The target is a polyketide cyclase, or possibly one domain of it, from an unclassified Lewinella.

Target sequence: MKKHITTTNPISAPASEVWANLRTGEGVDKWLPPVTACRVEGNRRYCEAGEARLEETIEESNDEAMTFRYSIQKQDMMPVIDIEGTMRVEAVDANNCLLHWDVDFGVESEELFAQLEPNIKGMYAAAAAGLGELALA

The binder is a nanobody, numbered sequentially along its chain.

Starting sequence: QVQLVESGGGLVQAGGSLRLSCTASGRIRRIIKAAWFRQAPGKEREFLATVLGLSGVTYYMDSVKGRFTISRDKGKNTVYLQMDSLKPEDTAVYYCTAYVLGSELERYWGQGTQVTVSS

Backbone model:
Amino acid sequence: MKKHITTTNPISAPASEVWANLRTGEGVDKWLPPVTACRVEGNRRYCEAGEARLEETIEESNDEAMTFRYSIQKQDMMPVIDIEGTMRVEAVDANNCLLHWDVDFGVESEELFAQLEPNIKGMYAAAAAGLGELALA
Amino acid sequence: QVQLVESGGGLVQAGGSLRLSCTASGRIRRIIKAAWFRQAPGKEREFLATVLGLSGVTYYMDSVKGRFTISRDKGKNTVYLQMDSLKPEDTAVYYCTAYVLGSELERYWGQGTQVTVSS
């Protein structure tokens, strides 16, 4: 079944500095809690989360909208398929922004989704905090 | 250069507790994020928990949530993993890893510490 999660997390850092850490798709391992390695080759992104592997496509990186879109073709981190994500940075003031992170995916049951949703939201909140700390580093 | 050293592993009975420590040594300006992984015999290394260096924000895998607590002491460049209600299934080598800003920002791994939980 198809599911959608929308998150918004505040970041105590300038929007431009946060966006600088997102726009190329590189460096995910520096701010996303489970990820330990990340490399980008053209529009393809390859990440590792311990032993888990993710193979992704960078679909769009829009500097004007501070919006990054990706899709995941292979992953063994979670029991979900057809992952498509959108991350957008919105300035609040000179030193604060919001990270909007939306994701769509297939999951086999409502029960499994109910278990996954809080974990995904928690991971995205921790990632937003990580981006803020990295942006100020 | 920067090194991470784990300690605090050992043998404990099921239901018991252990506290692991991971101390960063060398020239350290800041720890950006730190995490604990474990590897049980015959299994792949798995992520357990992370803690951010400034804010202290944490994130846990469901399998250890509520039983394990990750924390840090900024003054000692040390990250802890408090493990409560231990089960035989928690038997593994536990590794710490961190992104550390020394002269440059780099990822480091410790050599691991053994935890054995007897029934």
């Amino acid at each position: 079944m198809k599911k959608h999660i929308t998150t918004t997390n505040p970041i105590s850092a300038p929007a431009s500095e946060v966006w600088a850490n997102l726009r190329t798709g590189e460096g995910v391992d520096k701010w996303l809690p489970p990820v330990t390695a990340c490399r980008v080759e053209g529009n393809r992104r390859y990440c590792e989360a311990g032993e888990a592997r993710l193979e992704e496509t960078i679909e769009e990186s829009n500097d004007e909208a501070m919006t990054f879109r990706y899709s995941i073709q292979k992953q063994d981190m979670m029991p979900v398929i057809d992952i498509e994500g959108t991350m957008r940075v919105e300035a609040v003031d000179a030193n604060n922004c919001l990270l909007h992170w939306d994701v769509d995916f297939g999951v086999e049951s409502e029960e499994l989704f109910a278990q996954l949703e809080p974990n995904i939201k928690g991971m995205y909140a921790a990632a937003a905090a990580g981006l803020g700390e990295l942006a100020l580093a | 250069q920067v090194q991470l050293v784990e300690s605090g592993g050992g043998l404990v009975q099921a239901g018991g507790s252990l506290r692991l420590s991971c101390t960063a040594s060398g020239r350290i300006r800041r720890i950006i994020k730190a995490a604990w992984f474990r590897q049980a015999p015959g299994k792949e290394r798995e992520f357990l928990a992370t803690v951010l260096g400034l804010s202290g924000v944490t994130y846990y895998m469901d399998s250890v949530k509520g039983r394990f607590t990750i924390s840090r002491d900024k003054g000692k460049n040390t990250v802890y993993l408090q493990m409560d209600s231990l089960k035989p299934e928690d038997t593994a080598v536990y590794y710490c890893t961190a992104y550390v800003l020394g002269s440059e920002l780099e990822r480091y791994w410790g050599q691991g510490t053994q935890v054995t939980v007897s029934s």

The site on the target combines the stretch from D29 to T36, a patch at A49 to E51, and a helical face running from N119 to L134. All structures and outcomes here are computed predictions, with no assay behind them. Each mutant is compared with the parent sequence, the best design up to that point. Mutations are always in the binder.

What does T58->Y/L105->M do, given that T58 in CDR2 grazes target A126 and L105 in CDR3 rests against target K30? Predicted affinity is far lower. The mutant cannot be placed reliably on the target, and neither mutation can be blamed individually.

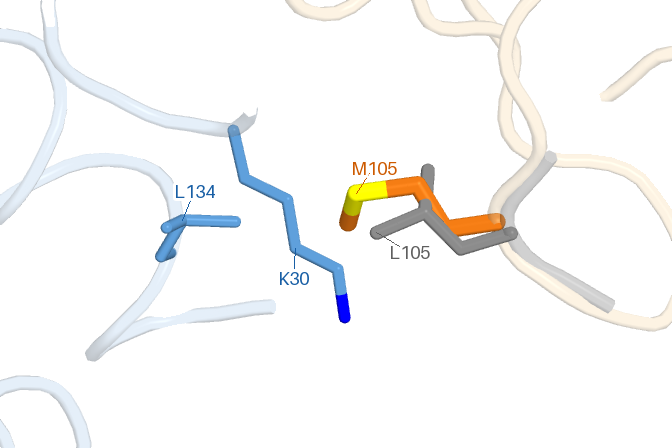
L105->M beside target K30 and L134, with the old side chain gray, the new one orange and target residues blue. The close-ups each come from a single predicted structure, whose polar contacts are dashed; a bond that most other predictions lack is treated as absent in the text.

In CDR2, L54 lies against target E133 and hydrogen-bonds to it through its own backbone. How does L54->H fare? Predicted affinity is about the same, so the parent stays. Histidine keeps both interactions, which suggests that leucine itself is not essential here.

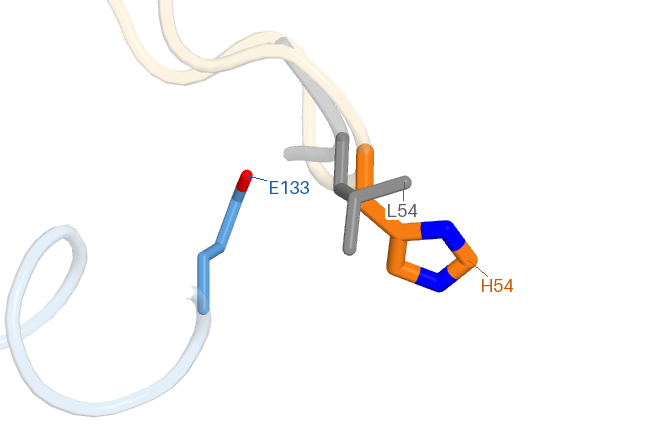
L54->H with target E133.

Y99 in CDR3 hydrogen-bonds to target D29 and touches both D29 and K30. What follows from Y99->F? The calculation has no real preference, and the parent stands. Without the hydroxyl, the ring loses target D29 but stays against K30, so that hydrogen bond seems to add little.

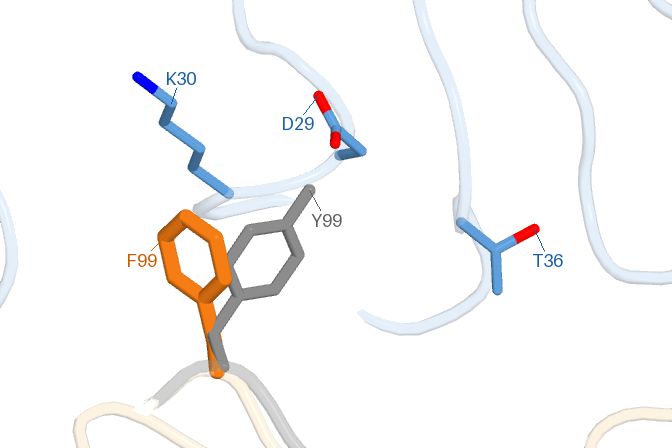
Y99->F with target D29, K30 and T36.

What about Y59->L, where the CDR2 tyrosine spans target P33, N119, G122 and M123 and hydrogen-bonds to N119? This mutant is strongly disfavored by the calculation, and no dependable binding arrangement emerges. Leucine is shorter and has no hydroxyl, so it probably cannot bridge the target's proline and helix as tyrosine does.

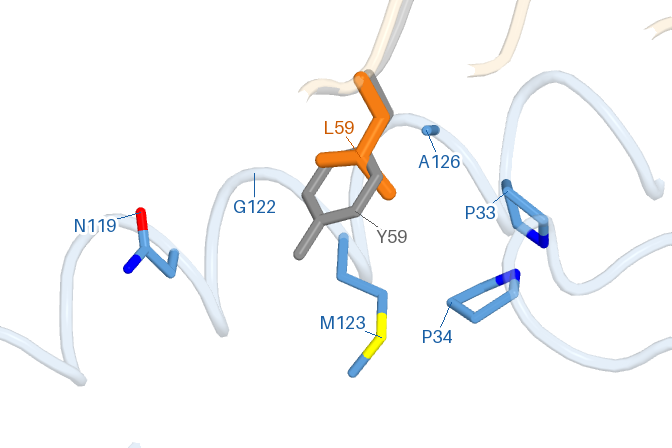
Y59->L with target P33, P34, N119, G122, M123 and A126.

S55 in CDR2 hydrogen-bonds to target E133 through both backbone and side chain, while G56 only brushes it. How does S55->L/G56->W compare? It underperforms badly in silico, leaving the complex uncertain. Losing the hydroxyl, crowding the glutamate or straining the loop could each contribute, but the two mutations cannot be separated.

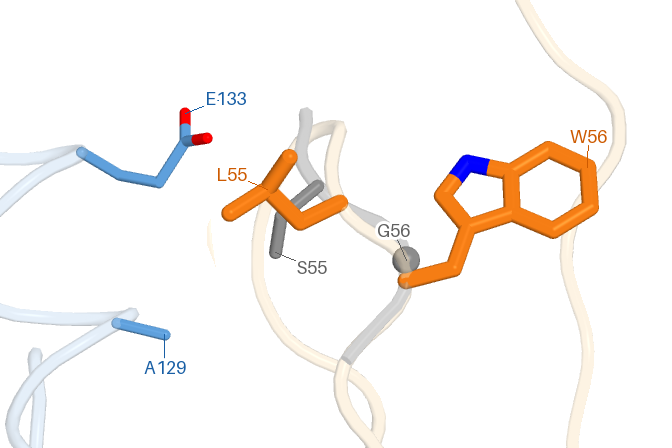
S55->L/G56->W with target A129 and E133.

R30 in CDR1 makes only glancing contact with target L136 and A137. What is the effect of R30->F? Predicted affinity is lower. The phenylalanine finds no lasting partner, and binder Y59 loses its hydrogen bond to target N119. The effect may be indirect, since the local contacts explain little.

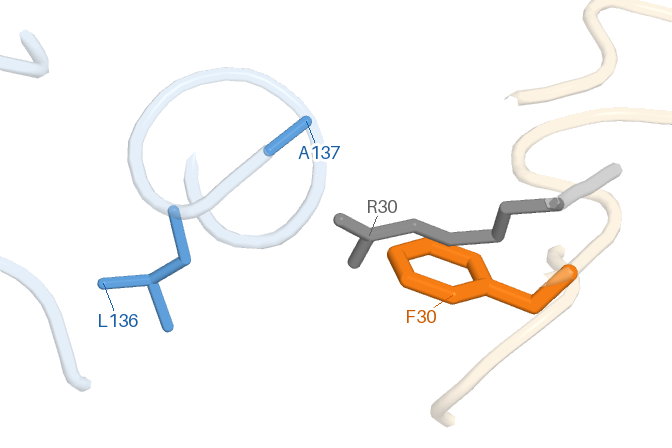
R30->F with target L136 and A137.

How does Y99->L fare, replacing the tyrosine that meets target D29 and K30? It outperforms the parent in silico and becomes the new parent sequence. Leucine keeps only the contact with target K30. Phenylalanine does the same without a gain, so a smaller aliphatic group may simply fit better against the lysine's hydrocarbon stem.

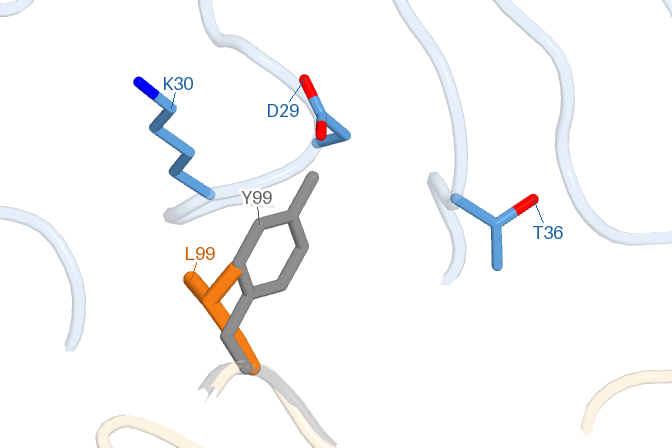
Y99->L with target D29, K30 and T36.

I32 in CDR1 skims target E133 and A137, and R107 in CDR3 leans on target T36 and hydrogen-bonds to the backbone of D29 and T36. What comes of I32->P/R107->P? Predicted affinity is much lower. Binder P32 has no stable contact, P107 hardly reaches target T36, and binder L52 comes away from the target helix. The prolines may distort the loops, though their shares are unknown.

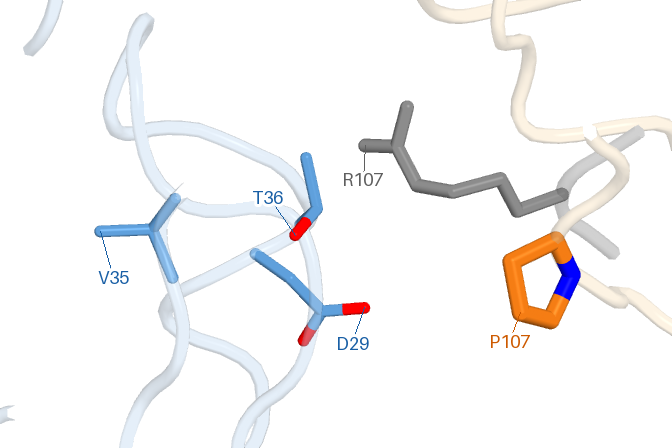
R107->P with target D29, V35 and T36.

And I32->V alone, at that same light contact with target E133 and A137? Predicted affinity is essentially unchanged, and isoleucine stays. Valine just grazes target E133 and L134, so neither aliphatic side chain appears to contribute much.

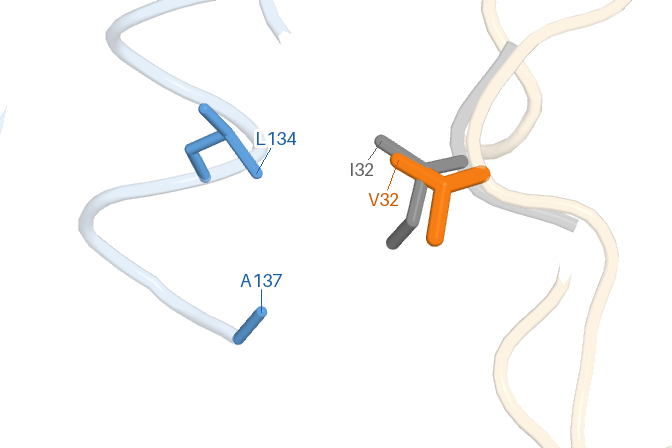
I32->V with target L134 and A137.

L52 in CDR2 sits against target A129, G130 and E133. What happens with L52->S? The mutant performs about as well as the parent in silico and is not kept. Of those neighbors serine retains only E133, while binder R30 gains a hydrogen bond to that residue's backbone. Either this compensates, or leucine contributes little.

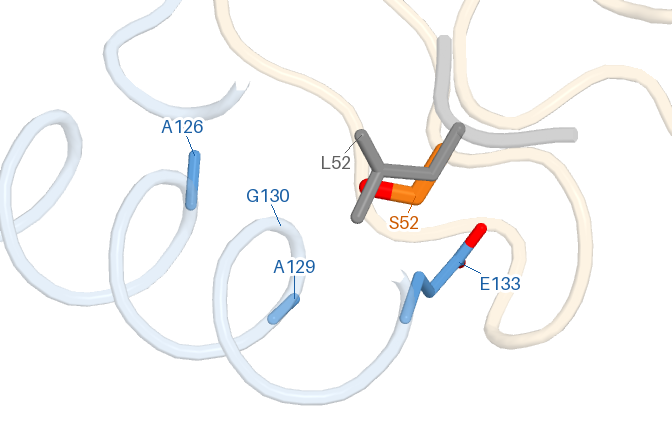
L52->S with target A126, A129, G130 and E133.

What does L52->F make of the same spot beside target A129, G130 and E133? It is favored by the calculation and carried forward. The ring keeps target G130 and E133, gives up A129, and reaches W31, P33 and A126. It likely fills a largely nonpolar hollow between the two parts of the site that leucine leaves open.

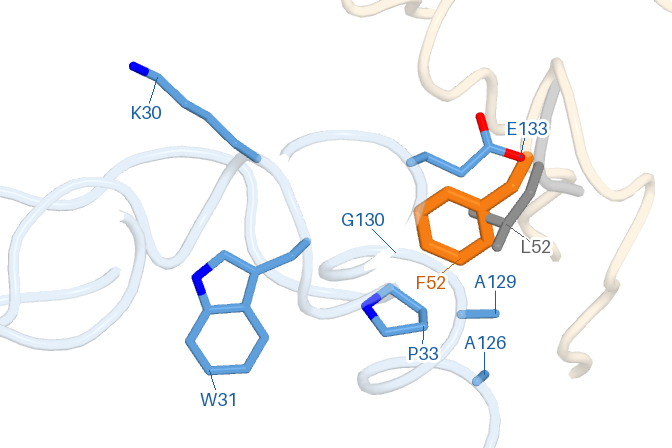
L52->F with target K30, W31, P33, A126, A129, G130 and E133.

How does S55->D compare, changing the serine that hydrogen-bonds to target E133? Predicted affinity is lower. The aspartate loses the hydrogen bonds and scarcely meets the glutamate, and binder F52 loses touch with it too. Repulsion between neighboring negative charges is the likely cause.

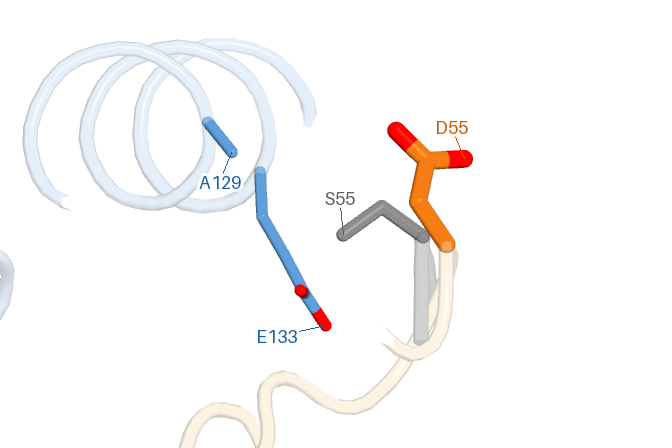
S55->D with target A129 and E133.

T50 in CDR2 touches target P33 and hydrogen-bonds to its backbone, while F52 contacts target W31, P33, A126, G130 and E133. What results from T50->Y/F52->Y? The pair is heavily disfavored by the calculation. Y50 touches target P33 and A126 without the hydrogen bond, and Y52 bonds to the backbone of target W31 and A126, but both Y52 and binder Y59 lose target P33. The added bulk may crowd the proline, though neither mutation is tested alone.

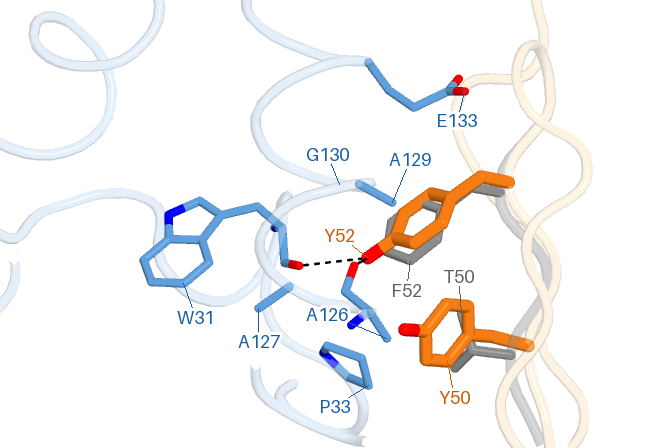
T50->Y/F52->Y with target W31, P33, A126, A127, A129, G130 and E133.

I32 lightly touches target E133, L134 and A137, and L54 lies against E133 with a backbone hydrogen bond. How does I32->Q/L54->G do? Predicted affinity is higher, making this the parent sequence. Glutamine hydrogen-bonds to the backbone of target K30, and glycine keeps the backbone bond to E133. Binder R45 also gains a backbone bond to target E51, while R107 loses its bond to target D29. The new polar contacts or a more flexible CDR2 may help, but the credit belongs to the pair.

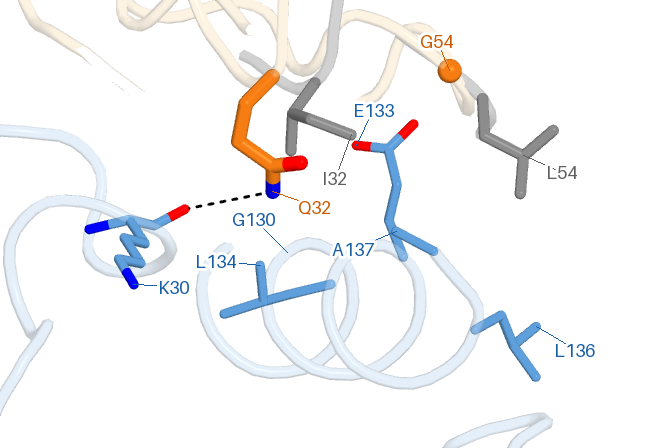
I32->Q/L54->G with target K30, G130, E133, L134, L136 and A137.

R107 now rests on target T36 and hydrogen-bonds to its backbone. What does R107->Y bring? The calculation rates the two about equally, so arginine remains. Tyrosine lies against target D29 and T36 and bonds to the backbone of D29 and V35, while binder Q32 loses its bond to target K30. Gains and losses plausibly cancel.

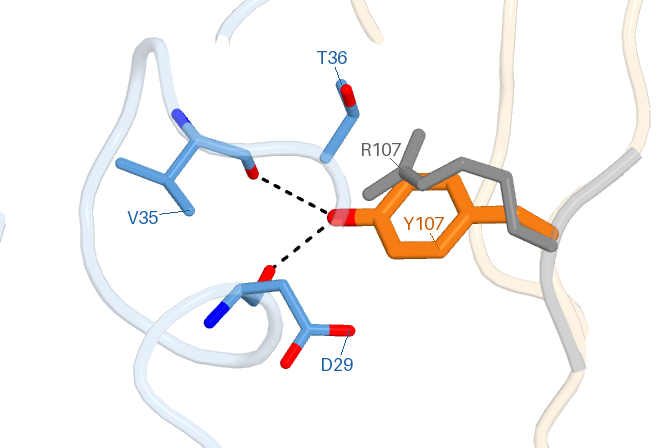
R107->Y with target D29, V35 and T36.

F52 now nestles against target W31, P33 and G130. How does F52->R fare? It underperforms in silico. Arginine forms a salt bridge with target E133 and a hydrogen bond to the backbone of K30, but leaves W31 and P33, and binder Q32, T50 and G54 lose hydrogen bonds to the target. An exposed salt bridge apparently cannot repay these losses.

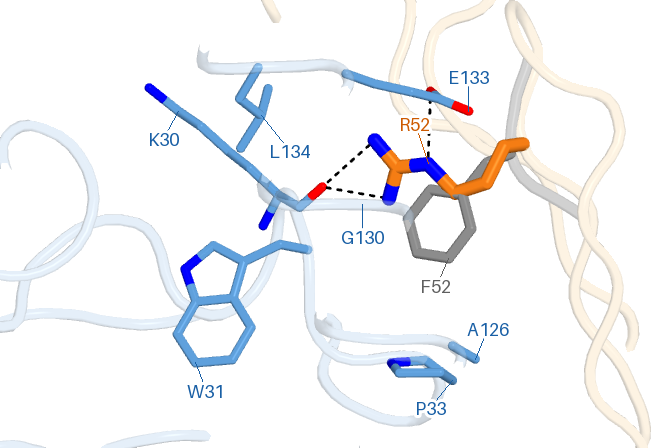
F52->R with target K30, W31, P33, A126, G130, E133 and L134.

The best design overall carries I32->Q/L52->F/L54->G/Y99->L. Its predicted affinity is far higher than that of the starting sequence, and its interface is modelled with confidence.

Final sequence: QVQLVESGGGLVQAGGSLRLSCTASGRIRRIQKAAWFRQAPGKEREFLATVFGGSGVTYYMDSVKGRFTISRDKGKNTVYLQMDSLKPEDTAVYYCTALVLGSELERYWGQGTQVTVSS

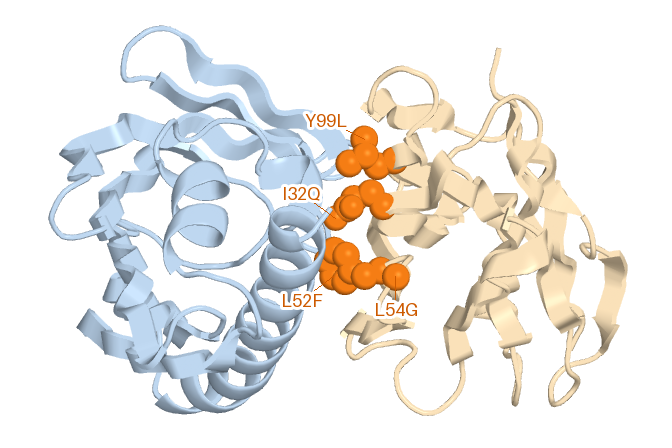
The final complex, with the target pale blue, the binder pale orange and side chains that differ from the start as orange spheres.

The predictions favor a binder that surrounds target P33 without crowding it: phenylalanine at 52 reaching target W31 and G130, tyrosine at 59 bridging to the helix, and threonine at 50 alongside. Against target K30, leucine at 99 is preferred to an aromatic ring. Near target E133 they favor serine at 55, and glycine at 54 when paired with glutamine at 32. Position 107 accepts arginine or tyrosine, both able to hydrogen-bond to the target backbone. Binder K33 also bonds to that backbone, and framework F37, F47 and W109 cover target P33, P34, T36 and G50, though none of these binder residues is varied.

The calculation disfavors aspartate at 55, arginine at 52, leucine at 59 and phenylalanine at 30. It also disfavors the paired prolines and the double mutants that add bulk to CDR2. New hydrogen bonds or a salt bridge do not guarantee higher predicted affinity, particularly when they come at the cost of nonpolar contact around target P33.